Side-chain replacements in a minibinder against dephospho-CoA kinase

A phenylalanine at the end of a helix, followed directly by a proline, was the most distinctive residue of the site on dephospho-CoA kinase from Acetivibrio ethanolgignens, the target of a 78-residue minibinder. All structures and outcomes described here were computed, and none rests on a binding measurement.

Target sequence: MKVIGLVGGVGCGKSTAAAILEKAYGARVIIADKIGHLAMEKGCETYQQIVTLFGEEILNDEGQIDRKRLGDIVFPQPDKLAVLNGIIHPFVWRTVKEQINAAEEAGCAFVVLESAILLESSEKGLCDVIFAVTADKEVRFERLRASRGYTREKFEAIMAQQLSEKELKKQVDVLISNNGDEEALEKQLKEAVDKFILEV

Starting binder: QEFKIDFEGLSDEDLADALVAALRRNTPGIDISDAEKRMRAIFDSAVDDDDDDDDEYRATIMIIILITFYDLLIKRHQ

Folding the sequences together gives this model.
Amino acid sequence: MKVIGLVGGVGCGKSTAAAILEKAYGARVIIADKIGHLAMEKGCETYQQIVTLFGEEILNDEGQIDRKRLGDIVFPQPDKLAVLNGIIHPFVWRTVKEQINAAEEAGCAFVVLESAILLESSEKGLCDVIFAVTADKEVRFERLRASRGYTREKFEAIMAQQLSEKELKKQVDVLISNNGDEEALEKQLKEAVDKFILEV
Amino acid sequence: QEFKIDFEGLSDEDLADALVAALRRNTPGIDISDAEKRMRAIFDSAVDDDDDDDDEYRATIMIIILITFYDLLIKRHQ
Repeated sequence: MKVIGLVGGVGCGKSTAAAILEKAYGARVIIADKIGHLAMEKGCETYQQIVTLFGEEILNDEGQIDRKRLGDIVFPQPDKLAVLNGIIHPFVWRTVKEQINAAEEAGCAFVVLESAILLESSEKGLCDVIFAVTADKEVRFERLRASRGYTREKFEAIMAQQLSEKELKKQVDVLISNNGDEEALEKQLKEAVDKFILEV
Repeated sequence: QEFKIDFEGLSDEDLADALVAALRRNTPGIDISDAEKRMRAIFDSAVDDDDDDDDEYRATIMIIILITFYDLLIKRHQ
């Protein structure tokens, strides 16, 4: 099963690219960040492990883990942070691998793997190729101003911390530009999929 | 609790500051300047791509980011 890692910075439209790949190819989209959220849900195997180690005081009145209370415990305490990592990290990446296998059994053309921490993860080797969705700085600003009410000052502060295009090229295999023309975006995605995944 | 993070009262910038402070506290003696920049970038991207302004989501993503960078820095330092 071929796996595309998908990354993109603030205002680049990564979700638009993922939606096109899902619709055009029937690709399975896996969002690892949501699996991390699931690790703390009452029906999940890791829930009981977390509650046992951190105590029932992390639970709200409905028996759900209060992620704020858990954060208050682990943020100041290295030993507790390490314990939580030993539970969550293996669960997330095992679940990702299980979902990749399920996609193969379902006959999906490929998987799209999204993770906020993908480039920093020891598990980025799961990806056969990594696509980065980019956009022009002013296009990103217009999107964020319109959708989130960003000021120029807030946007510039955020951009100062984002990876530059030069830095991004060193870490990914393909840059995909998303500057507003969805047909141009779809064409770039098709060419990249044909080249790196389908090898036609 | 004396170390509570005020998720409702803090801006996203203040939450990012708290996240970086947590990493520094958990990695004494390690230079985290490159990690700090990446943590802020990742946090900003995660909360801006989310369809909800949910404090539970913010707490969850901060925990995941912290765990990831803690693991990376401790392994590299050893």

That phenylalanine, the target's Phe75, was surrounded by the binder's N-terminal loop and first and third helices. The binder's second helix ran past the target's Glu120 and Gln161 toward Arg148 and the glycine-rich loop around Val10. Each round altered the baseline, meaning the best design so far.

Round 1 made the replacement L72F, which was level with the baseline by the score and was not kept. In the binder's third helix, leucine and phenylalanine both lay against the target's Glu120, so the larger ring found no additional partner.

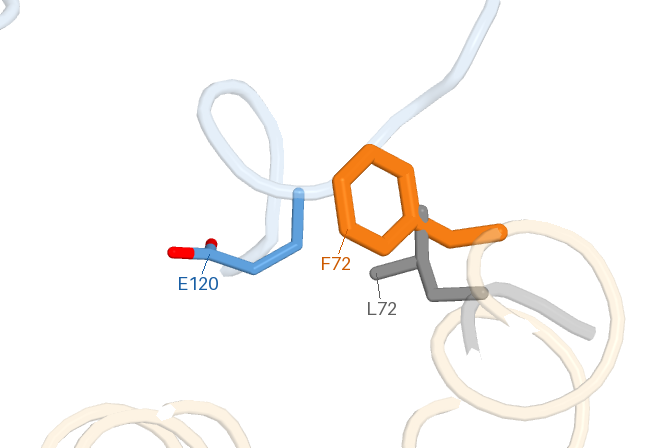
L72F beside Glu120, with the old side chain in gray, the new one in orange and target residues in blue. Only one of the repeated predictions is pictured each time, with dashes for its possible hydrogen bonds; a bond that most other predictions lack is treated as absent in the text.

Round 2 combined I61H and I63F and was far inferior by the score. In the third helix, Ile61 had touched the target's Asp33, while Ile63 had fitted against its Leu70, Gly71 and Phe75. The variant could not be placed reliably. A rigid ring may have crowded the space at 63, but the histidine could also have been responsible.

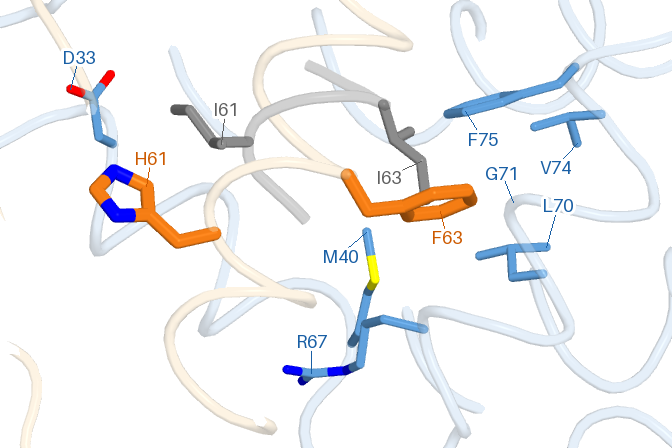
I63F and I61H laid onto the earlier pose, near target Asp33, Leu70, Gly71 and Phe75.

K37R and L66R, in round 3, also proved far inferior, leaving no dependable model of the complex. The binder's Lys37, in the second helix, had rested on the target's Gln161, and its Leu66, in the third, on Phe75 and Leu81. Since K37R preserved the charge, an arginine on the hydrophobic patch seemed the likelier cause, although neither replacement was tested alone.

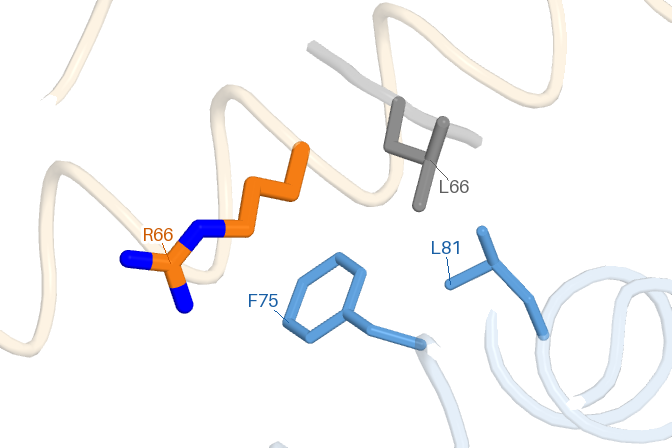
L66R with target Phe75 and Leu81.

In round 4, Q1Y with L66W gave a design far inferior to the baseline. The binder's terminal glutamine had no stable partner, and tyrosine only grazed the target's Asp72 and Ile73. Trp66 retained leucine's partners, but the binder's Arg25 lost its contacts with the target's Pro76, and its Asn26 left Leu81. The bulky indole may have displaced the first helix.

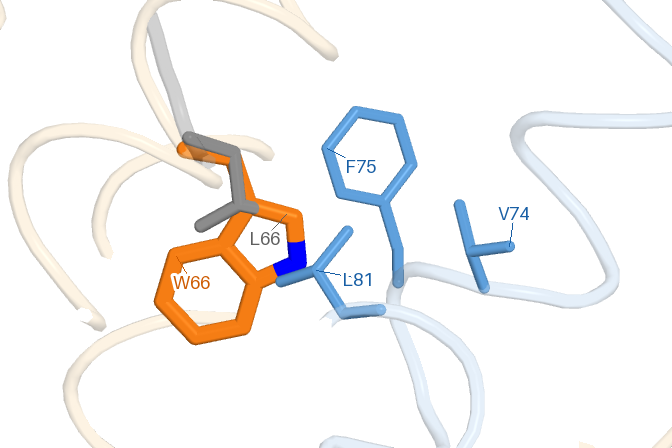
L66W with target Val74, Phe75 and Leu81.

Round 5 introduced S45N, which was superior by the score and became the baseline. Serine in the second helix had scarcely reached the target's glycine-rich loop or Gln162. Asparagine lay against Gly9 and formed hydrogen bonds to the Val10 backbone and to Gln162. Its longer side chain, able both to donate and to accept hydrogen bonds, apparently bridged two target loops that serine was too short to join.

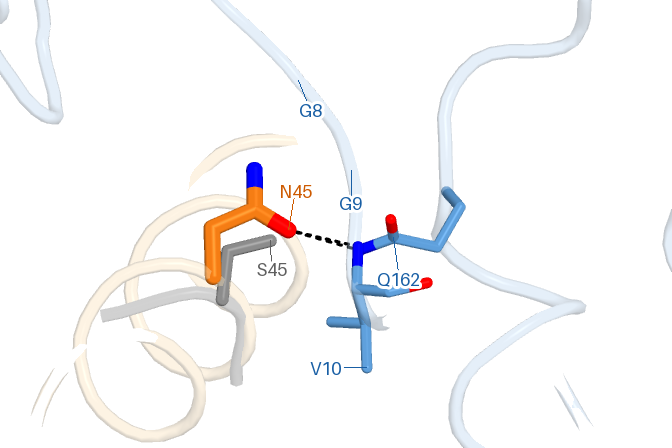
S45N among target Gly8, Gly9, Val10 and Gln162.

The pairing of N26W and L72F in round 6 was inferior. Trp26, in the first helix, kept asparagine's hydrogen bond to the target's Phe75 backbone and its contacts with Pro78 and Leu81, and also packed against Phe75. However, the binder's Arg25 slipped off Pro76, and its Phe72 had no lasting target contact. The earlier neutrality of L72F cast suspicion on the tryptophan, though that test used a different baseline.

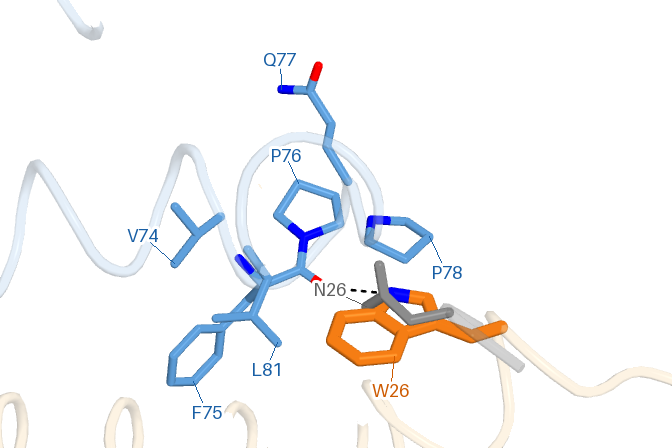
N26W beside target Phe75, Pro76, Pro78 and Leu81.

Round 7 brought I61M and I67M into the third helix; the design was superior, and both were carried forward. Met61 touched the target's Asp33, as isoleucine had. Met67 added Leu84 to the existing target partners Leu81, Asn85 and Ile88, suggesting that a flexible, unbranched chain filled this largely hydrophobic recess better. A salt bridge also appeared between the binder's Glu8 and the target's Lys68. Credit could not be assigned to either methionine alone.

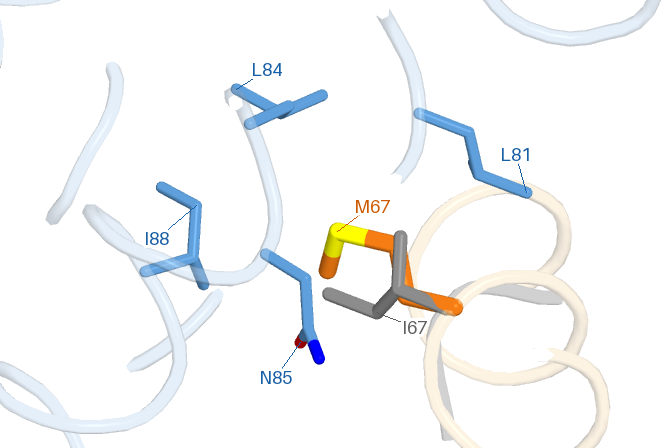
I67M against target Leu81, Leu84, Asn85 and Ile88.

With E8K and A46M, round 8 was about equal to the baseline, which stayed in place. Reversing the charge in the binder's N-terminal loop removed the salt bridge to the target's Lys68, while position 46, in the second helix, had no persistent target contact as either residue. The bridge thus appeared dispensable, as exposed ion pairs often are.

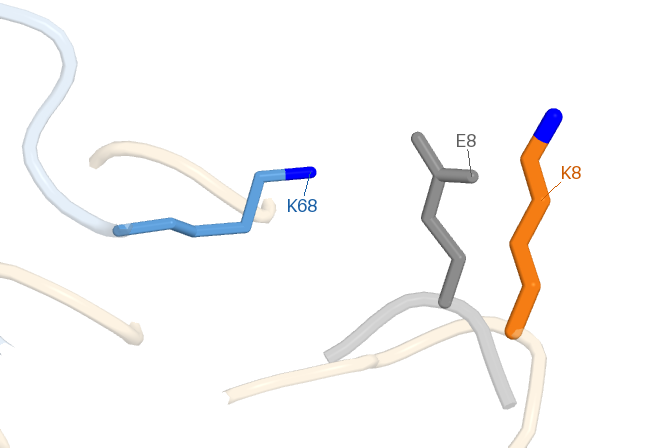
E8K near target Lys68.

Round 9 tested R38S, V47A and D71E, and the score rated the result inferior. In the second helix, Arg38 had formed a salt bridge with the target's Glu120 and leaned on Leu163; serine only brushed Glu120. The backbone hydrogen bond from binder position 47 to the target's Arg148 also disappeared. Glu71, in the third helix, reached far enough to hydrogen-bond with the target's Asn85, but this seemingly did not offset the losses.

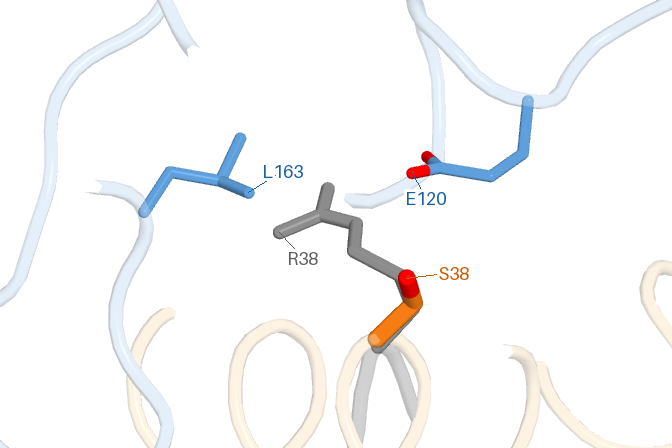
R38S with target Glu120 and Leu163.

F3A and I63Q made the round 10 design far inferior. Phe3, in the N-terminal loop, had covered the target's Phe75 and Pro76, and alanine held neither. Gln63 hydrogen-bonded to the target's Arg67 backbone and still touched Phe75, but gave up Leu70 and Gly71. Both replacements removed nonpolar packing around the same ring, a loss that the added hydrogen bonding probably could not repay.

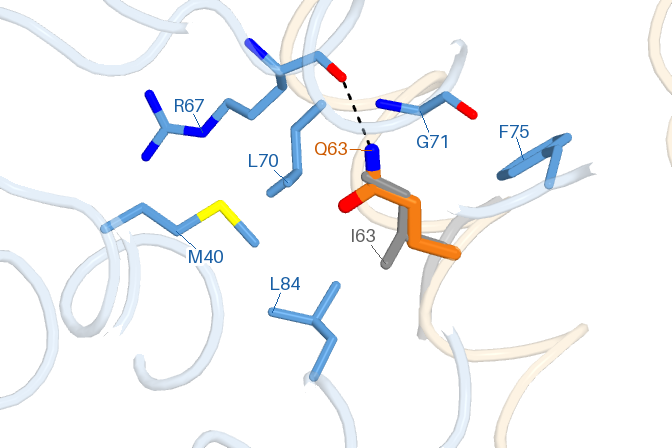
I63Q among target Arg67, Leu70, Gly71 and Phe75.

Round 11, comprising K37L and R40Q, was far inferior by the score and yielded no trustworthy binding pose. Both original second-helix residues had lain against the target's Gln161. Removing two positive charges from an acidic binder may have disturbed its helices or its approach to the target, but those modest contacts did not explain so large a decline.

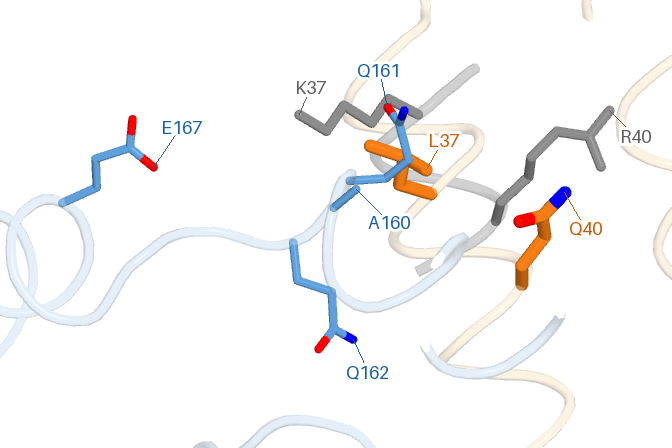
K37L and R40Q near target Ala160, Gln161, Gln162 and Glu167.

Round 12 joined R25H, E56Q and M62G in a superior design that became the baseline. Glu56, in the third helix, had touched the target's Arg67 and sat near its like-charged Asp66. Glutamine kept contact with Arg67 and hydrogen-bonded to Asp66, plausibly turning a repulsion into an attraction. His25 rested on the target's Pro76 as arginine had, while Gly62 surrendered most of methionine's contact with Phe75. The binder's Ile5 and Phe7 gained contacts with the target's Asp72, perhaps because the loop had more room. The three contributions were not separated.

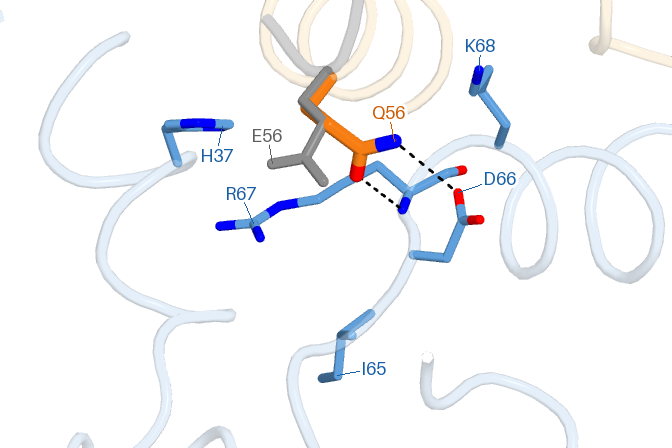
E56Q with target Asp66, Arg67 and Lys68.

In round 13, D48L plus Q56L was far inferior. Asp48, late in the second helix, had formed a salt bridge with the target's Arg148 and a hydrogen bond to its Gly11 backbone. Leucine lost both, although it kept the Val10 contact and the backbone bond to Arg148 and reached Tyr150. Leu56 lost the hydrogen bonds to the target's Asp66 and Arg67. Nonpolar side chains seemed poorly suited to these polar surroundings, with the share of each unresolved.

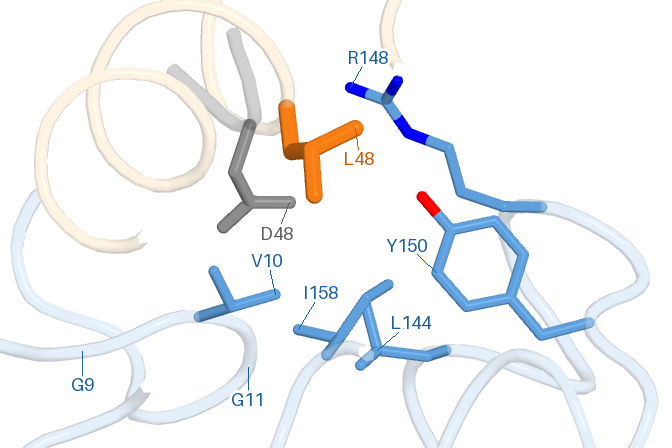
D48L near target Val10, Gly11, Arg148 and Tyr150.

The score placed round 14, with H25R, Q56E and L72K, far below the baseline. Glu56 made a salt bridge with the target's Arg67, but again faced Asp66 with a like charge instead of a hydrogen bond. The binder's Arg25 and Lys72 made only marginal contact with the target's Pro76 and Glu120, respectively. This inferior result was consistent with a preference for glutamine at 56, without isolating it.

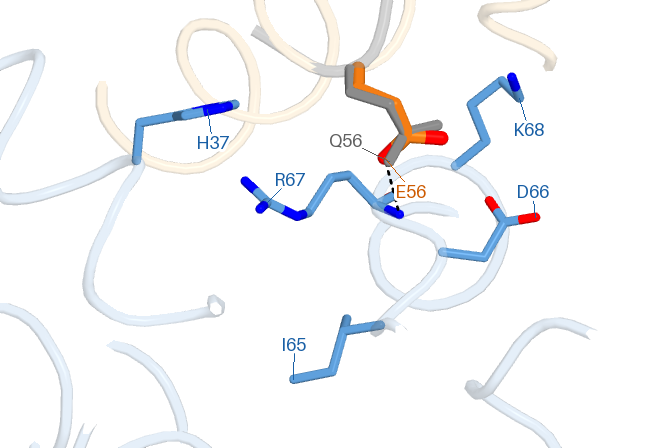
Q56E with target Asp66, Arg67 and Lys68.

Round 15 applied R40K and L72K, left the score essentially unchanged, and was not adopted. Lys40 preserved both the positive charge and arginine's contact with the target's Gln161. The binder's Lys72 only skimmed Glu120, where leucine had packed, with no evident cost in this combination.

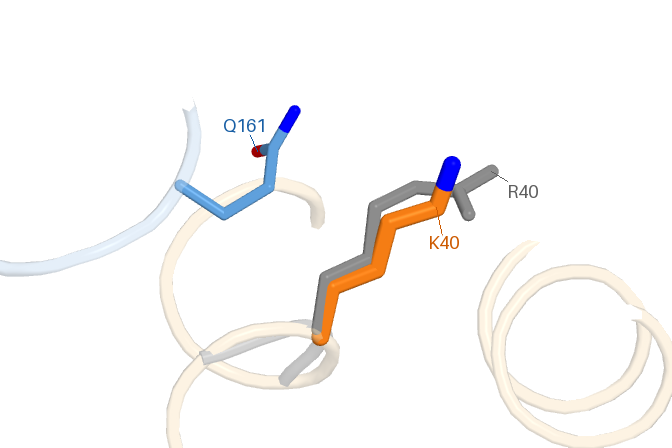
R40K beside target Gln161.

F3I, A41S and D71E together were inferior in round 16. Ser41, in the second helix, kept alanine's contacts and added a hydrogen bond to the target's Gln162, and Glu71 again bonded to the target's Asn85. Ile3, however, lost the target's Phe75 and hardly reached Pro76. As in round 10, removal of the binder's aromatic ring accompanied a decline, though other replacements were present both times.

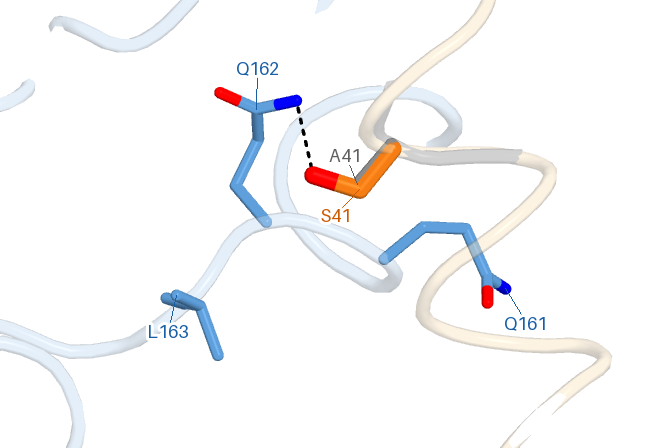
A41S near target Gln161, Gln162 and Leu163.

Round 17 examined L72K alone, which was inferior by the score. Lysine exchanged leucine's packing on the target's Glu120 for a salt bridge, while the binder's distant Ile5 and Phe7 lost contacts with the target's Asp72. The ion pair brought no net benefit. Because the same replacement had been tolerated alongside R40K, its cost appeared to depend on context, for reasons the contacts left unclear.

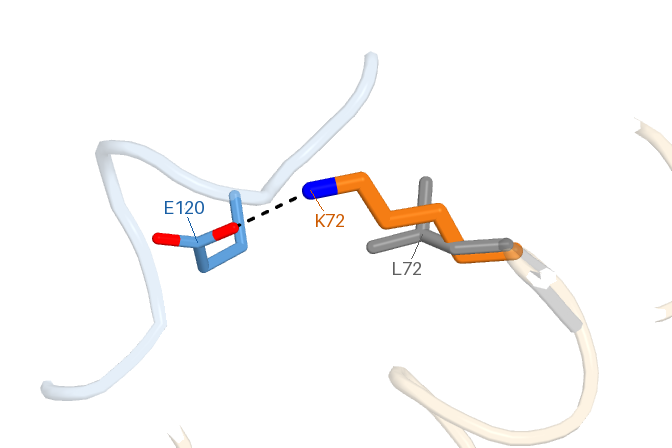
L72K beside target Glu120.

The best design overall came from round 12 and carried R25H, S45N, E56Q, I61M, M62G and I67M. It was far superior to the starting binder by the score, and its interface was predicted with confidence.

Final binder: QEFKIDFEGLSDEDLADALVAALRHNTPGIDISDAEKRMRAIFDNAVDDDDDDDDQYRATMGIIILMTFYDLLIKRHQ

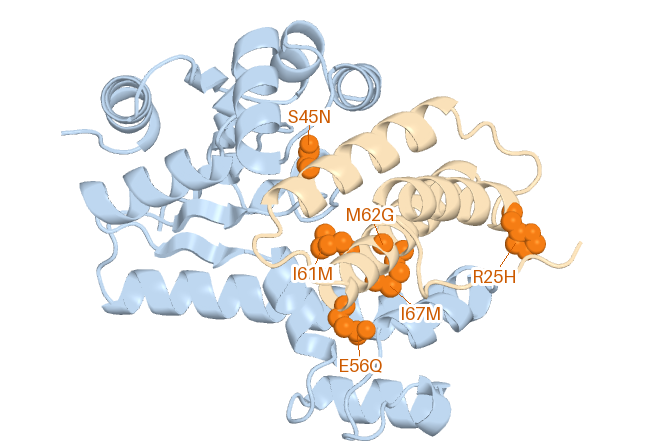
The final complex, with the target in pale blue, the binder in pale orange and side chains differing from the start as orange spheres.

The predictions favored nonpolar cover for the target's hydrophobic face from Leu70 to Ile88, centered on Phe75: an aromatic ring at binder position 3, medium-sized aliphatic side chains at 63 and 66, and methionine at 67. Elsewhere they favored closely matched polar groups, namely Asn45 between the target's Val10 and Gln162, Asp48 at its Gly11 and Arg148, a neutral Gln56 beside its Asp66, and Arg38 opposite its Glu120. Basic residues at binder positions 37 and 40, and leucine at 72, appeared worth retaining. Only S45N was shown to help on its own; most other preferences were inferred from combined replacements. The predictions argued against bulky rings at 26, 63 and 66, polar or charged groups at 63 and 66, and leucine at 48 and 56, and they did not reward extra hydrogen bonds or salt bridges gained at the expense of existing packing.